# Side-chain replacements in a nanobody against antibiotic biosynthesis monooxygenase

The target, antibiotic biosynthesis monooxygenase from Pseudomonadota: MVIEITNYYALPGQFEAVLAQREHASQVRAELGLPAGRIFRKLEGAGPDVRWECYFENRAAYEADLARRNNSAEFRAARECMHTLLERFERHLQTEADTSRIVADPLRNC

The starting nanobody, numbered sequentially along its chain: DVQLQESGGGLVQAGGSLRLSCAASGSIDSMAIVGWWRQAPGKEREFVARIAYGGNIYLADSVKGRFTISIDSAENTLALQMNRLKPEDTAVYYCFANEDDQYWGQGTQVTVSS

Co-folded model of the target and the binder:
């Protein structure tokens, strides 16, 4: 299981525009036959104004998705528009950790 | 990986000007966002200015009309021209580039004396 994460940090006054643009990008993904992912808005604390997450069965599924989105002029236009609304952004790729064989000893590690 | 190196910081009197420059190891023109941030002592890092895809420029309200951001494609450098400097502009200024990851320079000190 692989997760792709994008964290968006909006320009002043652009929070709702970033959220709408992420929704548009997810609609373009659906039109390409790709998973739409999940969209989150900041509730409180430090962190991104908007976050997008998408899960893939494995790295090969992620790479196939990446290739399909990169061949889409509509998706590239959506990404470029998003960049005009942001101060910065982050993209991360992570794998699900297998913790089934890990024995935690919090009293010894603290 | 992109390495960024700032230059041009220093001490200047209020009302003066400075020009900051940032050299990059990768093509600045290919970045989604390039820009400048600053951090005053005891404060959080603050957005100053950036250039996004297609040459889209945004400046923070506190620096509009005083600062200008530009790319020199031939030299592969990002510049910040700072005019009519005020004591509140005193900070460490960081060059910034963003593609998938965020890349930051080491920072250059700007000190504006009254």
């Amino acid at each position: 299981m692989v997760i792709e994460i994008t964290n968006y940090y909006a320009l002043p006054g652009q929070f709702e525009a970033v959220l709408a643009q992420r929704e548009h990008a997810s609609q373009v993904r659906a039109e390409l036959g790709l998973p739409a992912g999940r969209i989150f808005r900041k509730l409180e604390g430090a962190g991104p104004d908007v976050r997008w997450e998408c899960y893939f069965e494995n790295r090969a599924a992620y790479e196939a998705d990446l290739a399909r989105r990169n061949n889409s002029a509509e998706f590239r236009a959506a990404r470029e528009c998003m960049h005009t609304l942001l101060e910065r952004f982050e993209r991360h790729l992570q794998t699900e950790a297998d913790t089934s064989r890990i024995v935690a000893d919090p009293l010894r590690n603290c | 990986d992109v390495q960024l190196q700032e230059s041009g910081g220093g001490l200047v009197q209020a009302g003066g000007s400075l020009r900051l420059s940032c050299a990059a190891s990768g093509s600045i023109d290919s970045m989604a966002i390039v820009g400048w941030w600053r951090q005053a002592p005891g404060k959080e890092r603050e957005f100053v200015a950036r250039i996004a895809y297609g040459g889209n420029i945004y400046l923070a309200d506190s620096v509009k009309g005083r600062f200008t951001i530009s790319i020199d494609s031939a030299e592969n450098t990002l510049a910040l021209q700072m005019n009519r400097l005020k004591p509140e502009d005193t900070a460490v200024y960081y060059c910034f580039a963003n593609e998938d990851d965020q890349y930051w320079g080491q920072g250059t000190q700007v000190t504006v004396s009254s």

All structures and binding outcomes here were predicted by computation, and none was measured.

## Ala32Leu, Tyr53Arg, Asn98Leu and Asp100Trp

The first candidate put leucine in place of the binder's Ala32 and Asn98, arginine in place of Tyr53, and tryptophan in place of Asp100. Ala32 had rested on target His83 and Phe89, while Tyr53 had hydrogen-bonded to target Glu80. Asn98 had bonded to the target's Phe89 backbone, and Asp100 had formed a salt bridge with its Arg91.

Together, the replacements likely disfavored complex formation strongly. No reliable pose emerged, perhaps because polar links gave way to bulk.

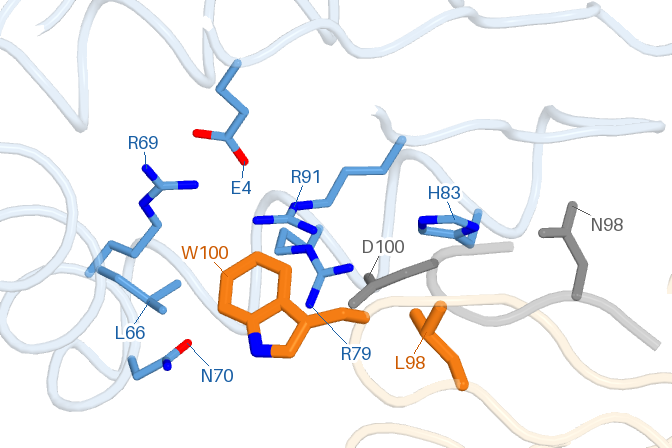
Asp100Trp and Asn98Leu with target residues including His83 and Arg91, with old side chains gray, new ones orange and target residues blue. These views use one predicted model apiece and draw its polar contacts as dashes; the discussion ignores those that don't recur across predictions.

## Phe96Lys

Lysine went in place of the binder's Phe96, which had lain against target Arg88.

In the prediction, this was a large regression from the parent sequence, with no dependable pose. An aromatic face suits arginine's flat, charged tip, whereas lysine probably repelled it.

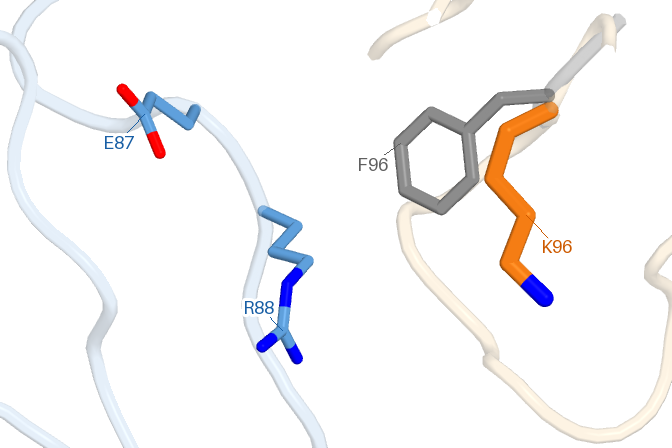
Phe96Lys, overlaid on the parent pose, with target Glu87 and Arg88.

## Ile33Leu, Glu99Asp, Asp101Ile and Gln102Glu

This candidate had leucine in place of Ile33, aspartate in place of Glu99, isoleucine in place of Asp101 and glutamate in place of Gln102. Ile33 had packed against target Leu86 and Phe89, while Glu99 and Asp101 had only grazed the target. Gln102 had hydrogen-bonded to target Arg88 and the Phe89 backbone.

The resulting binder was predicted to grip more firmly and became the parent sequence. Leu33 additionally reached target His83 and Arg88, while Asp99 and Ile101 stayed peripheral. Glu102 traded the backbone bond for a salt bridge with target Arg88, despite the like charge of target Glu90 nearby. Broader packing and charge pairing may both have helped.

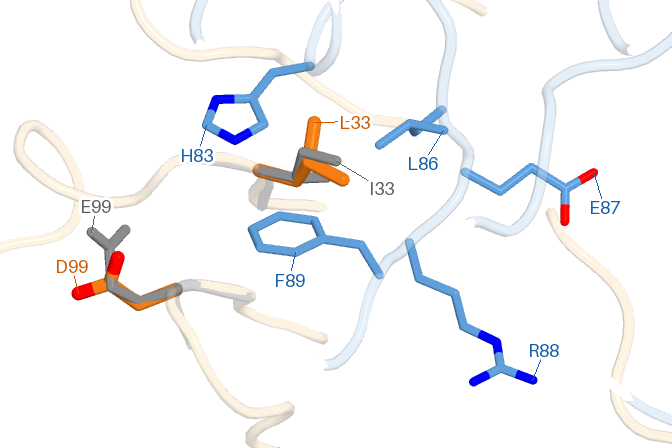
Ile33Leu and Glu99Asp with target His83, Leu86, Arg88 and Phe89.

## Glu102Arg

Arginine was tried in place of the binder's Glu102, which had paired with target Arg88 close to Glu90.

Carrying it, the binder formed a far weaker predicted interaction and could not be placed with confidence. Repulsion from target Arg88 presumably outweighed any attraction to Glu90.

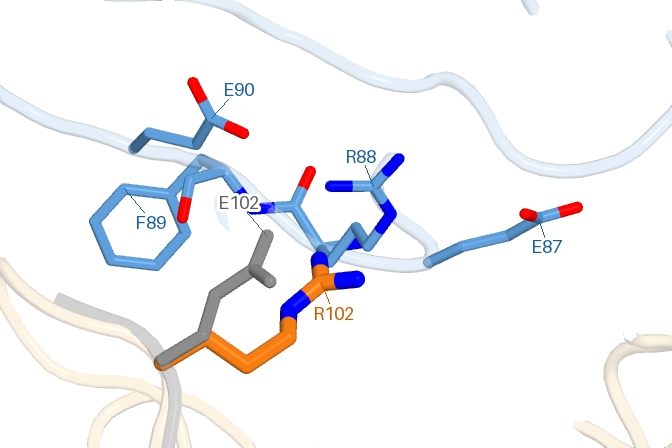
Glu102Arg, overlaid on the parent pose, with target Arg88 and Glu90.

## Tyr58Trp, Asn98Ile, Asp99Ile and Glu102Tyr

Tryptophan went in place of Tyr58, isoleucine in place of both Asn98 and Asp99, and tyrosine in place of Glu102. Tyr58 had leaned on target Leu11 and Pro12, and Asp99 had brushed target Phe89. Asn98 and Glu102 had engaged the target's Phe89 backbone and Arg88, respectively.

This combination likely hindered complex formation severely, leaving the pose uncertain. Losing the hydrogen bond and salt bridge together was one plausible cause.

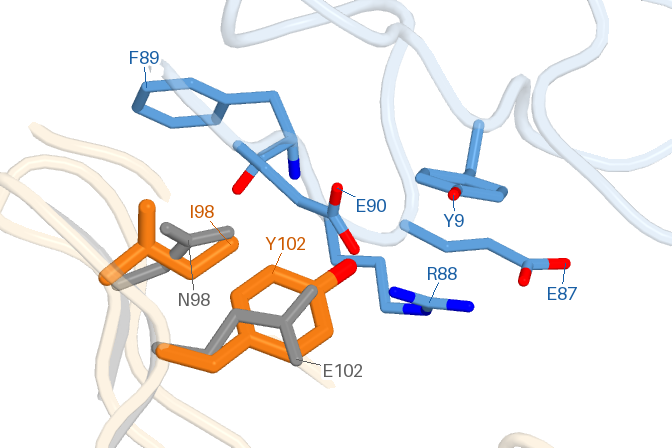
Glu102Tyr and Asn98Ile, overlaid on the parent pose, with target Arg88, Phe89 and Glu90.

## Asn98Ser

Serine stood in place of the binder's Asn98, which had packed against target Phe89 and hydrogen-bonded to its backbone.

The modelled result fell far behind the parent sequence, without a trustworthy pose. Serine is polar too, but it probably lacked the reach and geometry of asparagine's amide.

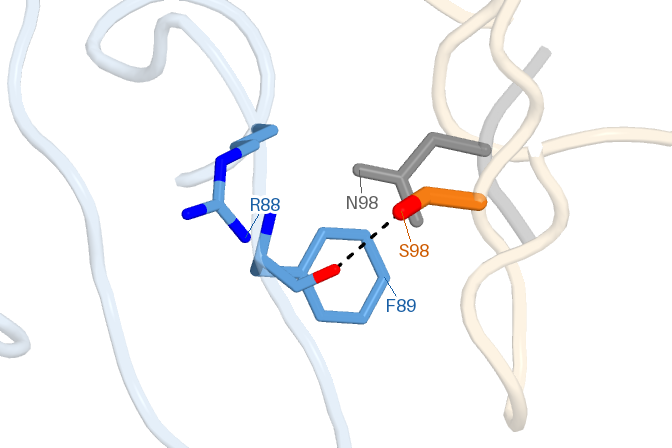
Asn98Ser with target Arg88 and Phe89.

## Ser30Asp, Leu33Ile, Ile101Asp and Glu102Ser

This candidate had aspartate in place of Ser30 and Ile101, isoleucine in place of Leu33, and serine in place of Glu102. Ser30 had made no lasting contact, and Ile101 had skimmed target Arg91. Leu33 had touched target His83, Leu86, Arg88 and Phe89, and Glu102 had paired with that Arg88.

The binder was expected to grip less firmly than the parent sequence. Asp30 stayed clear of the target, Ile33 exchanged target His83 for Glu87, and Ser102 bonded to the target's Phe89 backbone. The binder's Trp104 met target Arg88, while its Asn56 left target Thr84.

Asp101 gained a salt bridge to target Arg91, but the binder's Asp100 lost both its bridge and its backbone bond to that residue. The new contacts apparently did not repay the losses.

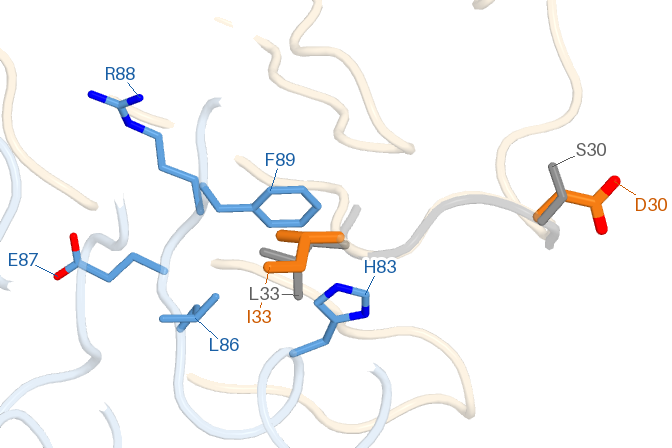
Leu33Ile and Ser30Asp with target His83, Leu86, Glu87, Arg88 and Phe89.

## Ala32Glu, Leu33Tyr, Asn98Asp and Asp100Ser

Glutamate went in place of Ala32, tyrosine in place of Leu33, aspartate in place of Asn98 and serine in place of Asp100. The first three positions had all contacted target Phe89, and Asp100 had held target Arg91.

With these replacements, the computed interaction was much weaker and the pose unresolved. Crowding and added charge around target Phe89 may have contributed, as may the missing salt bridge.

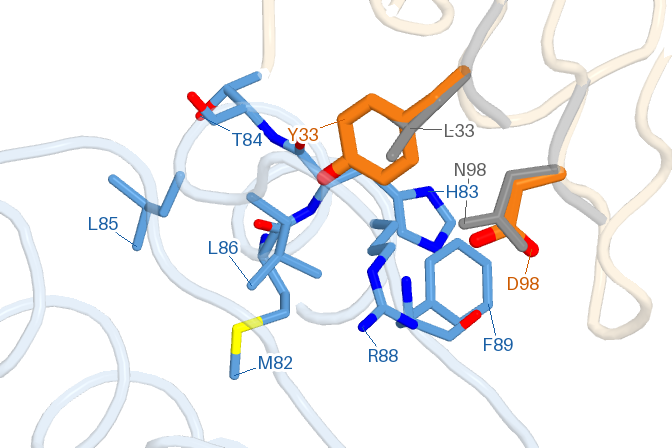
Leu33Tyr and Asn98Asp, overlaid on the parent pose, with target His83, Leu86, Arg88 and Phe89.

## Tyr53Phe

Phenylalanine was put in place of the binder's Tyr53, which in this parent sequence had simply rested against target Glu80.

The replacement likely left complex formation about the same, and it was not carried forward. Phe53 kept the contact, suggesting that the hydroxyl was dispensable.

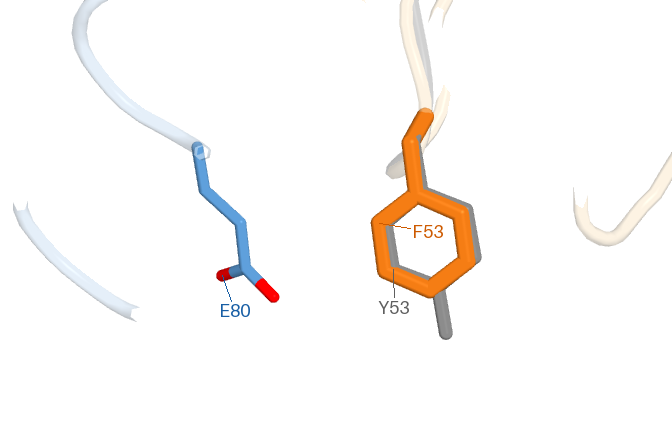
Tyr53Phe with target Glu80.

## Arg50Gly, Tyr53Trp, Asn56Asp and Glu102Asp

This candidate had glycine in place of Arg50, tryptophan in place of Tyr53, and aspartate in place of Asn56 and Glu102. Arg50 had hydrogen-bonded to the target backbone at Thr84 and Leu86. The others had met target Glu80, Thr84 and Arg88, respectively.

The prediction showed a steep regression from the parent sequence, with no credible pose. Glycine could not supply arginine's hydrogen bonds, although any of the replacements might have been responsible.

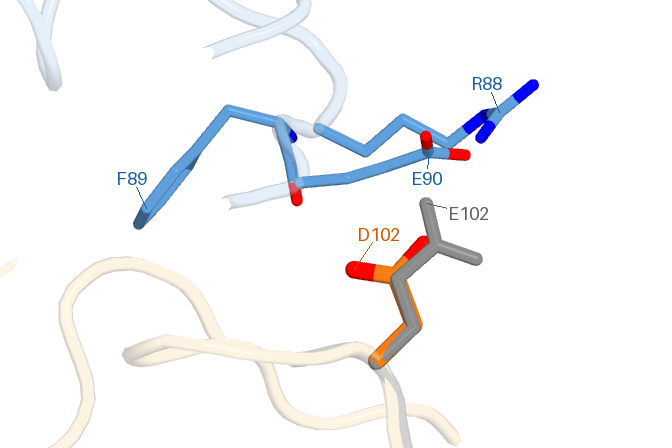
Glu102Asp, overlaid on the parent pose, with target Arg88, Phe89 and Glu90.

## Arg50Lys, Tyr53Phe, Phe96Tyr and Asp100Met

Lysine went in place of Arg50, phenylalanine in place of Tyr53, tyrosine in place of Phe96 and methionine in place of Asp100. The old residues had engaged the target's Thr84 and Leu86 backbone, Glu80, Arg88 and Arg91, in that order.

The binder's predicted grip was far looser, and its position was uncertain. Since Phe53 alone had been neutral, suspicion fell on the others. Lysine lacks arginine's broad hydrogen-bonding tip, and methionine cannot form a salt bridge.

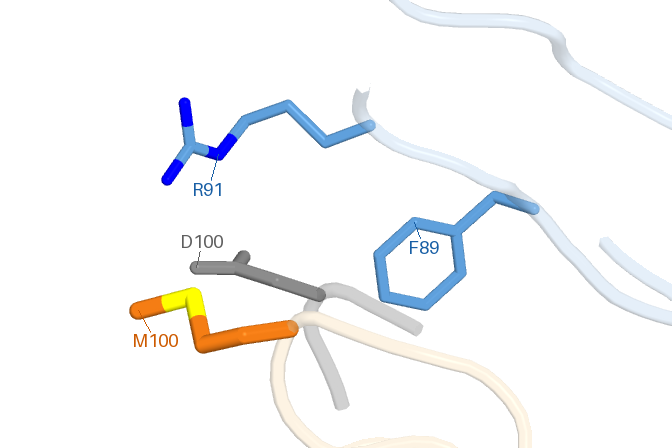
Asp100Met, overlaid on the parent pose, with target Phe89 and Arg91.

## Tyr53Asp, Asn98His, Asp100Glu and Glu102Val

Here aspartate stood in place of Tyr53, histidine in place of Asn98, glutamate in place of Asp100 and valine in place of Glu102. Their respective target partners had been Glu80, Phe89, Arg91 and Arg88.

So altered, the binder formed a much weaker modelled interaction, with no reliable arrangement. Asp53 may have repelled target Glu80, and the other replacements may have disturbed the polar links of the binder's CDR3 loop.

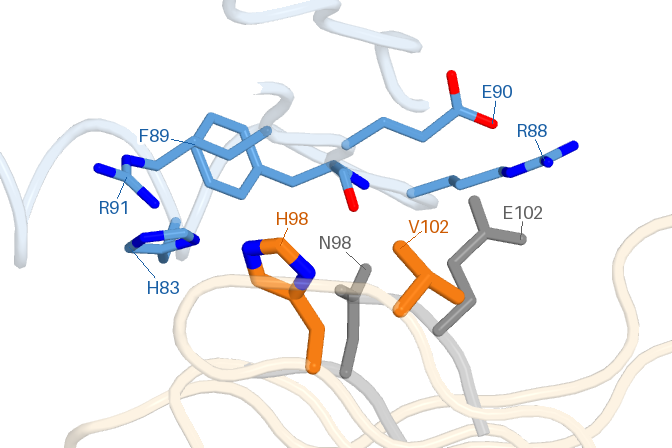
Glu102Val and Asn98His with target Arg88, Phe89, Glu90 and Arg91.

## Arg50Tyr, Tyr53Phe, Tyr58Leu and Phe96Leu

Tyrosine went in place of Arg50, phenylalanine in place of Tyr53, and leucine in place of Tyr58 and Phe96. Arg50 had bonded to the target backbone, while the aromatic residues had covered target Glu80, Leu11 with Pro12, and Arg88, respectively.

The set likely worked strongly against complex formation, and no convincing pose resulted. Losing Arg50's bonds or the ring beside target Arg88 could each have explained this.

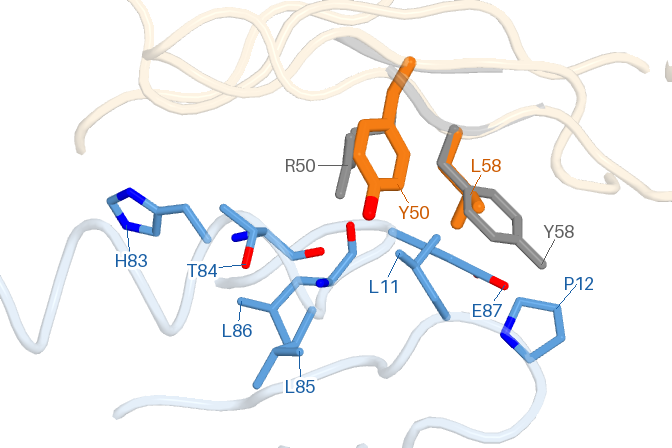
Arg50Tyr and Tyr58Leu, overlaid on the parent pose, with target Leu11, Pro12, Thr84 and Leu86.

## Leu33His

Histidine was tried in place of the binder's Leu33, which had nestled among target His83, Leu86, Arg88 and Phe89.

This was a large predicted step back from the parent sequence, and the pose was undetermined. A rigid, polar ring probably fitted poorly where both leucine and isoleucine had packed.

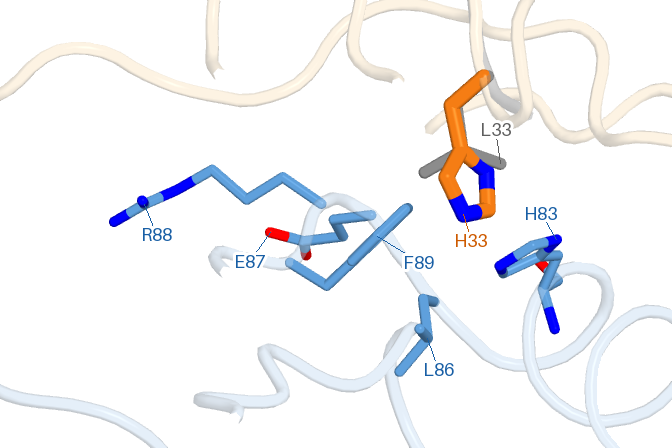
Leu33His, overlaid on the parent pose, with target His83, Leu86, Arg88 and Phe89.

## Tyr58Gly

Glycine went in place of the binder's Tyr58, whose ring had lain against target Leu11 and Pro12.

The binder was computed to grip more firmly and became the parent sequence. Gly58 only grazed target Leu11, but the binder's Arg50 gained a hydrogen bond to the target's His83 backbone. Glu102 stopped packing against target Arg88 while keeping its salt bridge. Removing the ring may have let Arg50 settle more favorably.

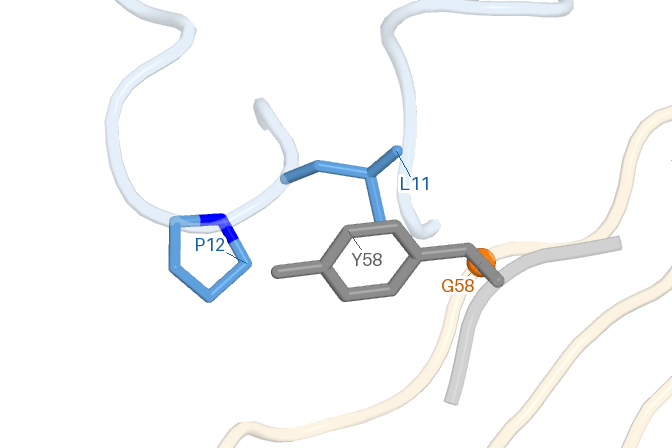
Tyr58Gly with target Leu11 and Pro12.

## Leu33Tyr, Tyr53Leu, Asn56Tyr and Glu102Asp

This candidate had tyrosine in place of Leu33 and Asn56, leucine in place of Tyr53, and aspartate in place of Glu102. Leu33 had filled the patch around target Leu86 and Phe89. Tyr53, Asn56 and Glu102 had met target Glu80, Thr84 and Arg88, respectively.

The predicted interaction was far weaker than that of the parent sequence, with no secure pose. Tyr33 may have been too bulky, or Asp102 too short, but neither was tested alone.

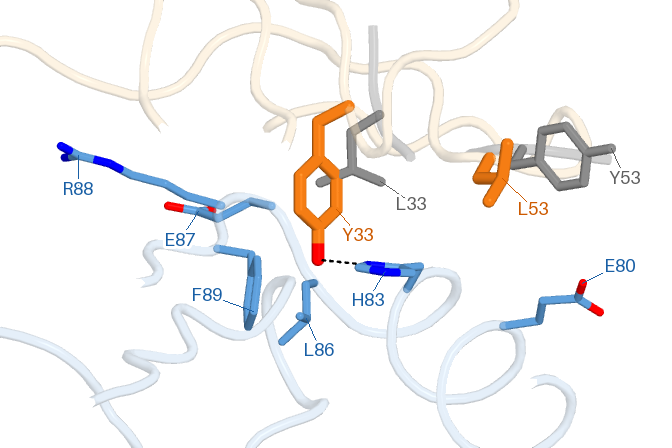
Leu33Tyr and Tyr53Leu with target Glu80, His83, Leu86 and Phe89.

## What the target wants from a binder

The best design carried Leu33, Gly58, Asp99, Ile101 and Glu102, and it was predicted to bind better than the start, with a confidently modelled interface.

Its sequence: DVQLQESGGGLVQAGGSLRLSCAASGSIDSMALVGWWRQAPGKEREFVARIAYGGNIGLADSVKGRFTISIDSAENTLALQMNRLKPEDTAVYYCFANDDIEYWGQGTQVTVSS

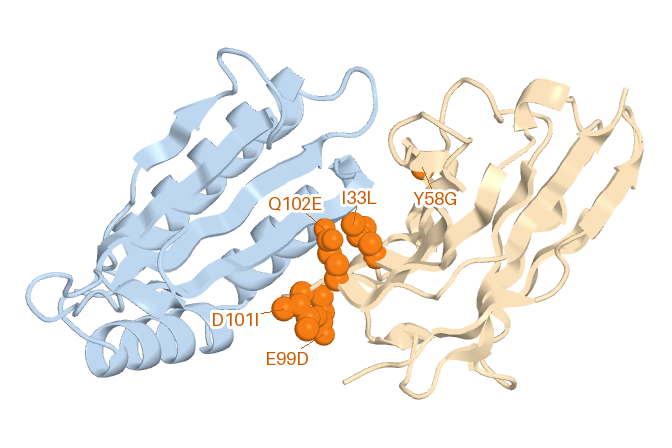
The whole final complex, with the target pale blue, the binder pale orange and side chains that differ from the start as orange spheres.

The predictions favored a binder that followed the target from the helix bearing His83 along the strand from Glu87 to Arg91. Hydrogen bonds to the target backbone came from the binder's Arg50, Asn98 and Asp100, and serine could not stand in for Asn98. Target Arg88 was best met by aromatic Phe96 and acidic Glu102, and target Arg91 by Asp100.

The favored packing placed aliphatic Leu33 and small Ala32 by target His83 and Phe89. The framework's Trp37 and Phe47, never varied, flanked target Glu87. At binder position 53, tyrosine and phenylalanine served about equally, while at 58 glycine outdid tyrosine despite touching less.

The predictions argued against positive charge at binder positions 96 and 102 and against histidine at 33. Every candidate that replaced Arg50 or Asp100 also fared badly, though always with other replacements present, so the case for keeping those two was less direct.